Scientist: The target is an HxlR family transcriptional regulator from Bacteroidota: MNYVIKPSFRSGCSVSTSLDLLGDKWSLLIIRDIFLHRNTFSQFLKESPEGIATNILTDRLKKLRAFGVIDFIQKSADKKIKSFYLTQKGIDLYPVLYGFHNWSIKHVDYEKHEVVENTLKANEGKSDTEIIQSAQEEYMNYRKDEFGF

The starting binder is a nanobody, numbered sequentially along its chain: QVQLVESGGGLVQAGDSLRLSCAASGRRVNPAAMAWFRQAPGKEREFVAAILWSSGTTYYADSVRGRFTISKDNAKNTVNLRMNSLKSEDTAIYYCAAILLWLFTDVRSSFGYQYWGQGTQVTVSS

Computed backbone of the complex, before any changes:
């Protein structure tokens, strides 16, 4: 029986497949930054608090684009600057970010008091579904305004 | 596209009061939070005050607590900063900022804010 070599990924496990695409320290943080309206290489490099190196950022942007998670346009005012955006595939990763947040605030012992309190107050009275849907909708509105789609 | 426009900056004497205002405008503005940050010459931008839009909960930097008051006008998507008992160390460019998409960050961190105004100068002379 030969189950080992069937897909182009390491295995047929969906979690493993997702990690083959997103399972490094940077990919989900780039997605987070784009949700926060960071769109350019310079913004990812300078504004992200975790401090990604230029060669890693270049590689991760190429990988995320190759898998259709992000894409870019070059605005007419500056043809050399790529403005990155999330595709629908990328927008669908917001619940994954939300899952990491919920798990880490519950199980990881680190200094998070302000993040937890601020988030609870910001989302007071909202279900998980409402939080996720409103965030995805807000990004889609922003993308429509800034990119036209 | 959201635009934030600050107003109310100027030159005042130590001990005076000043009121800053920031109007958020554009297509379908619905902030989750609005805040004031400031930057003095040669210093990094620092948090001043924030207000969460739905709950009205406010946050203040320790250096301004008890002297500054942040408030909002939901109908106009406007945030105000009333600054009492001004000191020379309050001299800075004051920036309005807004969060429209909340993403699990500390409200005092500039990283969580998507939109920023151009800034208004506040100068406190002795």

Where does it sit?

Colleague: Mostly on helices, with CDR3 lying across the target's Phe35, Leu36, Tyr94 and Asn118. The structures, gains and losses are all computed, not measured. Each step is compared with the parent, the best design so far.

Scientist: Take L103E, in CDR3. The leucine rests against the target's Arg32, Phe35, Leu36 and Tyr94.

Colleague: A predicted loss. The pose changes, and Glu103 hydrogen-bonds to the target's His101 and touches its Val115 and Val116. A charge probably suits the original, largely hydrophobic pocket poorly.

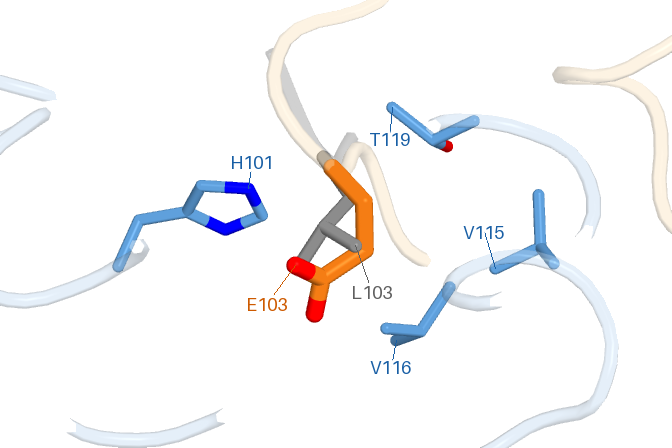
L103E near the target's His101, Val115 and Val116, with the old side chain in gray laid onto the new pose, the new one in orange and target residues in blue. Only one of the repeated predictions is pictured each time, with dashes for its possible hydrogen bonds; the text follows the consensus of the predictions, so the two can differ.

Scientist: And L103F+F104R? Neighboring Phe104 contacts the target's Tyr94, Tyr98, His101 and Thr119.

Colleague: The predicted loss is large, and no reliable pose emerges. Crowding at 103 or burying a charge at 104 could be responsible.

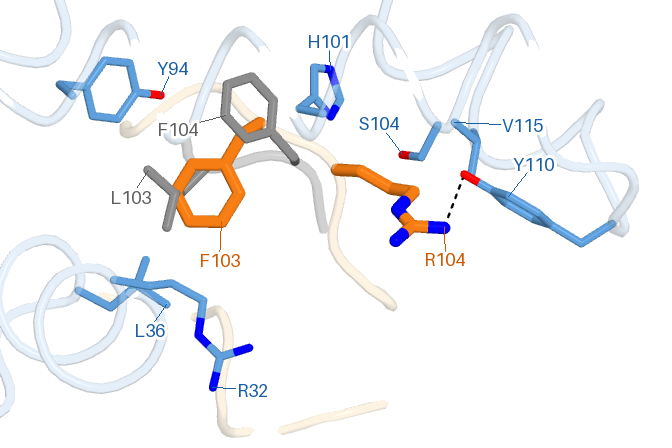
L103F+F104R with the target's Arg32, Leu36, Tyr94 and His101.

Scientist: What about W102L? This CDR3 tryptophan covers the target's Asn118, Thr119 and Ala122, and hydrogen-bonds to Thr119 and, through its backbone, Tyr94.

Colleague: That gives a predicted loss. Leu102 keeps only Asn118, and the binder's Leu103 shifts off the target's Arg32 and Leu36. The broad indole likely holds the loop in position.

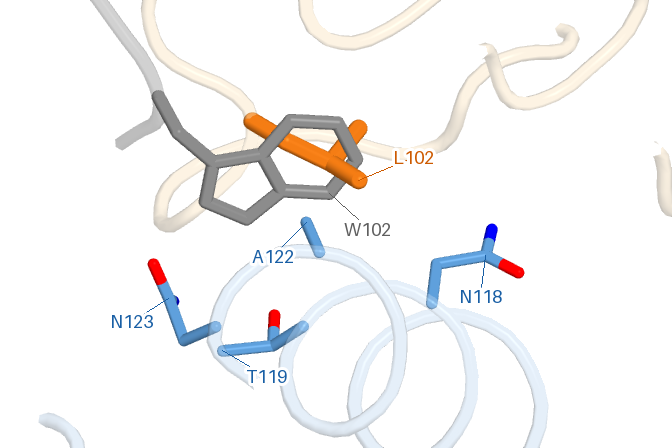
W102L beside the target's Asn118, Thr119 and Ala122.

Scientist: L103G removes the side chain that meets the target's Arg32, Phe35, Leu36 and Tyr94. What follows?

Colleague: A loss is predicted. Gly103 makes a backbone hydrogen bond to the target's His101, which apparently cannot replace the packing.

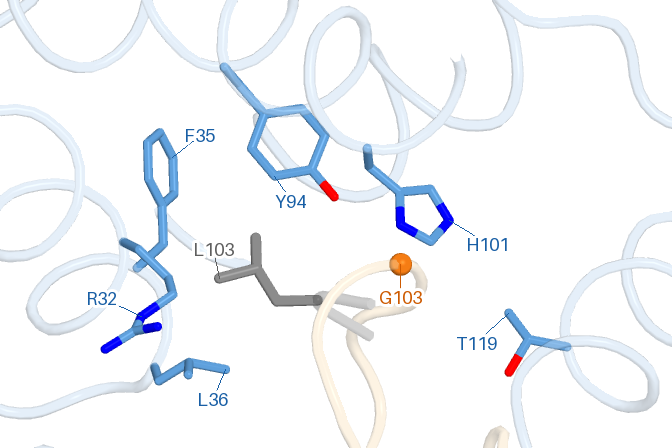
L103G among the target's Arg32, Phe35, Leu36, Tyr94 and His101.

Scientist: R27H+L103Q changes that same leucine and CDR1's Arg27, which forms a salt bridge with the target's Asp145.

Colleague: Together they bring a predicted loss. His27 has no stable contact, and Gln103 retains only the target's Leu36. Either mutation could be to blame.

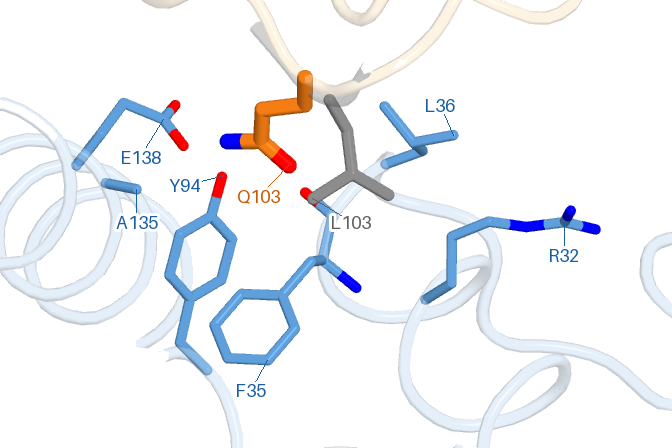
L103Q with the target's Arg32, Phe35, Leu36 and Tyr94.

Scientist: How does L100Y fare? That CDR3 leucine leans on the target's Glu138.

Colleague: It is a predicted gain and becomes the parent. Tyr100 only grazes Glu138, while the binder's Arg27 now meets the target's Tyr142. The benefit may be indirect.

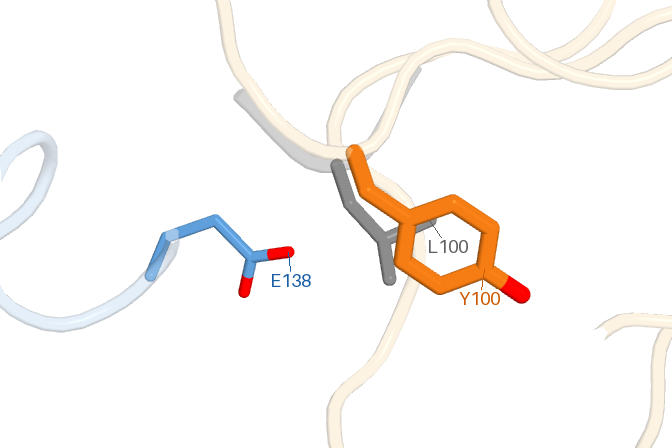
L100Y next to the target's Glu138.

Scientist: Y113I? In CDR3, Tyr113 hydrogen-bonds through its backbone to the target's Arg38.

Colleague: A large predicted loss. That bond survives, although the binder's Arg27, Leu52 and Tyr59 lose contacts. The local contacts don't explain it; perhaps the ring supports the loop's shape.

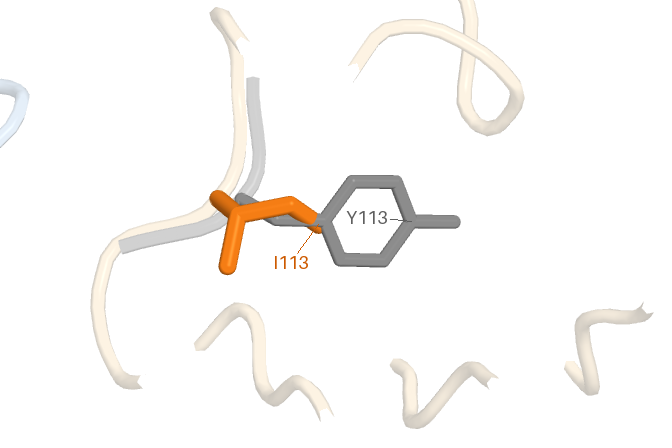
Y113I, with no target residue close enough to draw.

Scientist: Consider F111Y, also in CDR3. Phe111 lies against the target's Arg32, Asp33, Leu36, Glu47 and Pro49, its backbone bonded to Arg38.

Colleague: The prediction is essentially unchanged, so the parent stays. Tyr111 adds hydrogen bonds to Arg32 and Asp33, which may only repay the cost of taking its hydroxyl out of water.

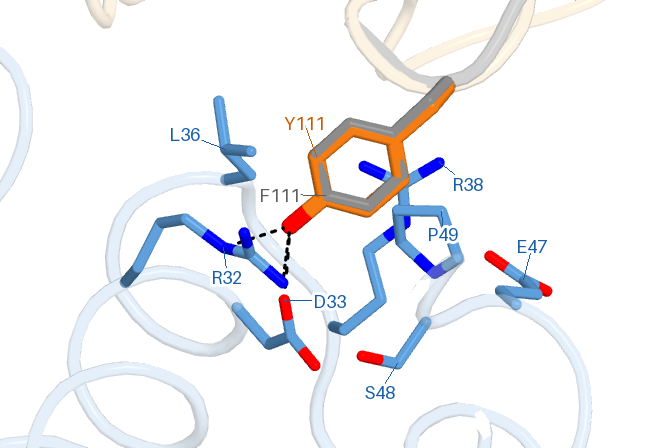
F111Y with the target's Arg32, Asp33, Leu36 and Pro49.

Scientist: And A32V+L101I? CDR1's Ala32 has no stable contact, while CDR3's Leu101 touches the target's Phe35, Ala135, Glu138 and Tyr139.

Colleague: The pair yields a predicted gain and is carried forward. Val32 reaches the target's Ala122, and Ile101 keeps the leucine's partners while adding Tyr94. Both plausibly tighten the packing, but neither can take the credit alone.

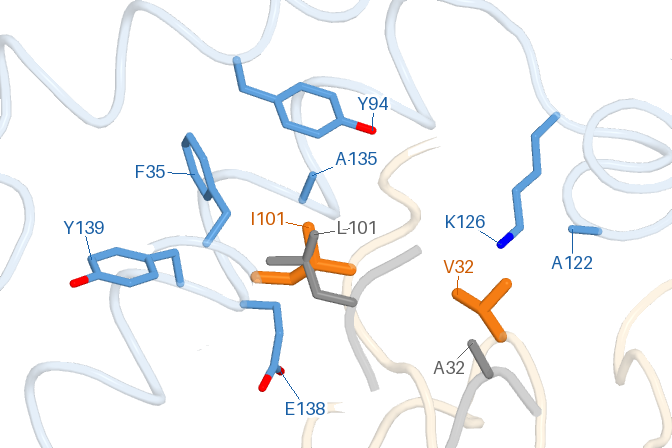
A32V+L101I with the target's Phe35, Tyr94, Ala122 and Tyr139.

Scientist: What of F111W+Y115Q? Phe111 sits between the target's Arg32 to Arg38 and Glu47 to Pro49 stretches. CDR3's Tyr115 rests on the target's His37 and hydrogen-bonds to Glu138.

Colleague: The result is a large predicted loss. Trp111 lacks the contacts with Asp33, Glu47 and Ser48, and Gln115 just brushes His37. An oversized ring at 111, a missing ring at 115, or both could explain it.

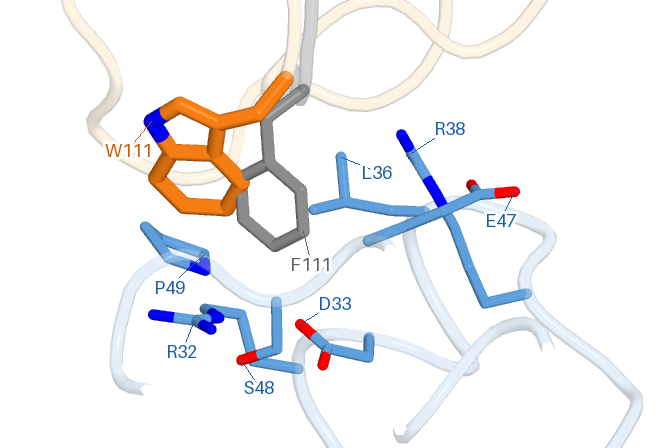
F111W with the target's Arg32, Leu36, Glu47 and Pro49.

Scientist: Does F111Y behave differently on this parent, with the phenylalanine in that same niche?

Colleague: Again the prediction is level, and the parent stands. The hydrogen bonds to the target's Arg32 and Asp33 return, while the binder's Tyr113 loses its bond to Arg38. The hydroxyl seems merely tolerated.

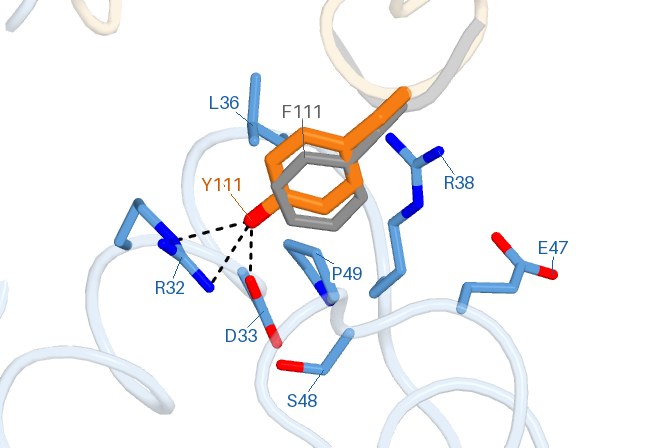
F111Y beside the target's Arg32, Asp33 and Arg38.

Scientist: L52E+D106E? CDR2's Leu52 contacts the target's Lys121 and Ala122; CDR3's Asp106 has no lasting partner.

Colleague: This step produces a predicted loss. Glu52 hydrogen-bonds to the target's Asn118 but leaves Ala122, and Glu106 presses against the target's Glu114. Lost hydrophobic packing and charge repulsion are both plausible causes.

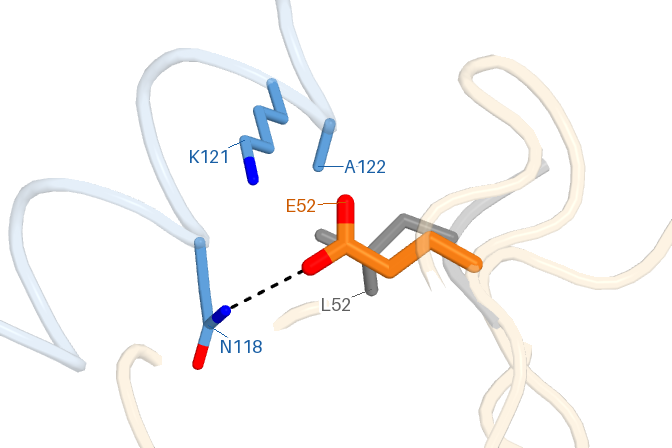
L52E near the target's Asn118, Lys121 and Ala122.

Scientist: Y115D replaces the tyrosine that meets the target's His37 and Glu138. How does that go?

Colleague: It comes out as a predicted loss. Asp115 hydrogen-bonds to His37, but the ring's packing and the Glu138 bond go, as does the salt bridge from the binder's Arg27 to the target's Asp145. An acid probably sits badly near this acidic helix.

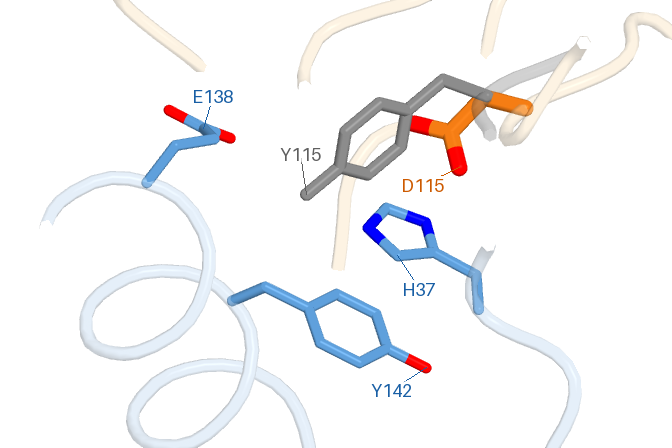
Y115D with the target's His37, Glu138 and Tyr142.

Scientist: And T105L? This CDR3 threonine only skims the target's Asn118.

Colleague: A predicted gain, making it the new parent. Leu105 lightly touches the target's Arg32, Leu36, Val115 and Asn118, while the binder's Leu52 and Tyr59 gain contacts with Asn118 and Glu117, respectively. It may fill spare room, though such faint contacts leave the reason uncertain.

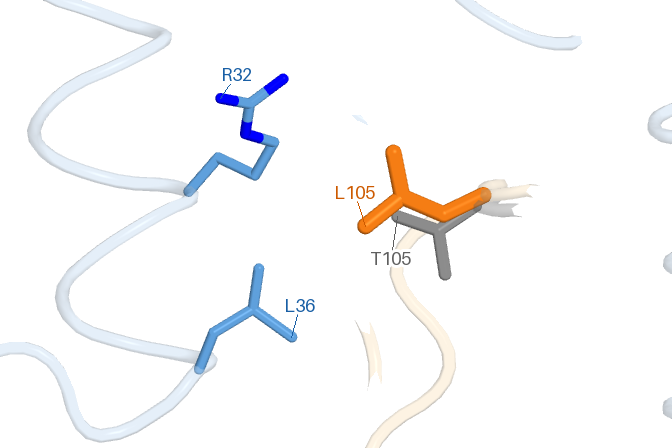
T105L near the target's Arg32 and Leu36.

Scientist: What about F104Y? Phe104 now nestles against the target's Tyr94, Leu97, Tyr98 and His101.

Colleague: There the prediction shows a loss. Tyr104 leaves those partners for the target's Pro49, suggesting that the pocket cannot accommodate a hydroxyl.

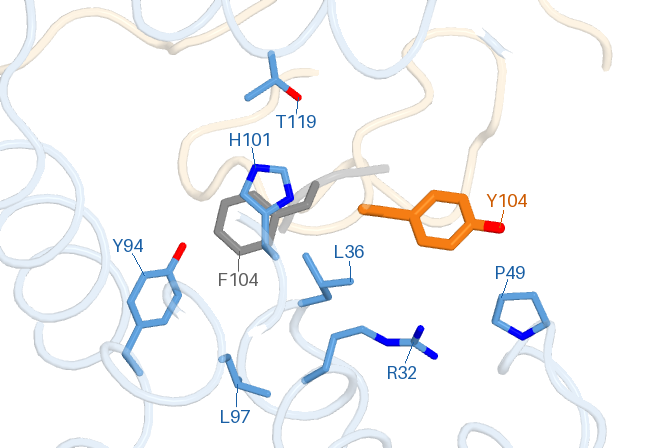
F104Y with the target's Pro49, Tyr94, Leu97 and His101.

Scientist: Which design is best overall?

Colleague: The one carrying A32V+L100Y+L101I+T105L, a large predicted gain over the start, with a confidently modelled interface: QVQLVESGGGLVQAGDSLRLSCAASGRRVNPVAMAWFRQAPGKEREFVAAILWSSGTTYYADSVRGRFTISKDNAKNTVNLRMNSLKSEDTAIYYCAAIYIWLFLDVRSSFGYQYWGQGTQVTVSS

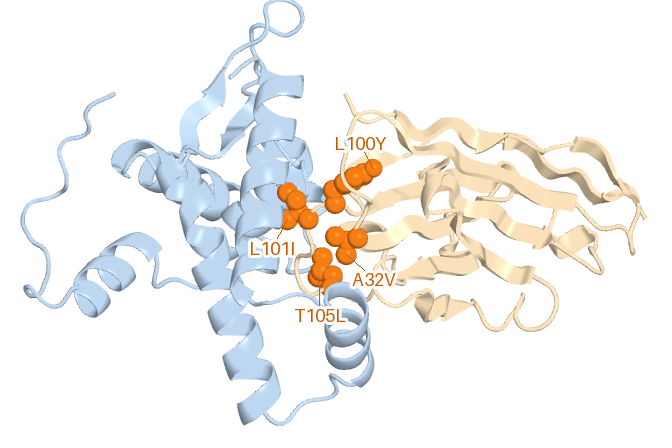
The final complex, with the target pale blue, the binder pale orange and the changed side chains as orange spheres.

Scientist: So what does this target want from a binder?

Colleague: The predictions favor a hydrophobic CDR3 core: Trp102 over the target's Asn118 to Ala122 helix, Leu103 against its Phe35 and Leu36, and Phe104 among its Tyr94, Leu97 and Tyr98. Around that core they favor the binder's Tyr100, Leu105, and Ile101 paired with Val32. Position 111 takes phenylalanine or tyrosine, and both Tyr113 and Tyr115 are worth keeping. At the rim, the favored design retains salt bridges from Arg27 to the target's Glu138 and Asp145, and from Arg108 to its Glu114.

They argue against shrinking 102 or 103, putting charge or polarity at 103 or 104, and bringing acids toward the target's acidic patches. Here a new hydrogen bond is not predicted to make up for lost packing.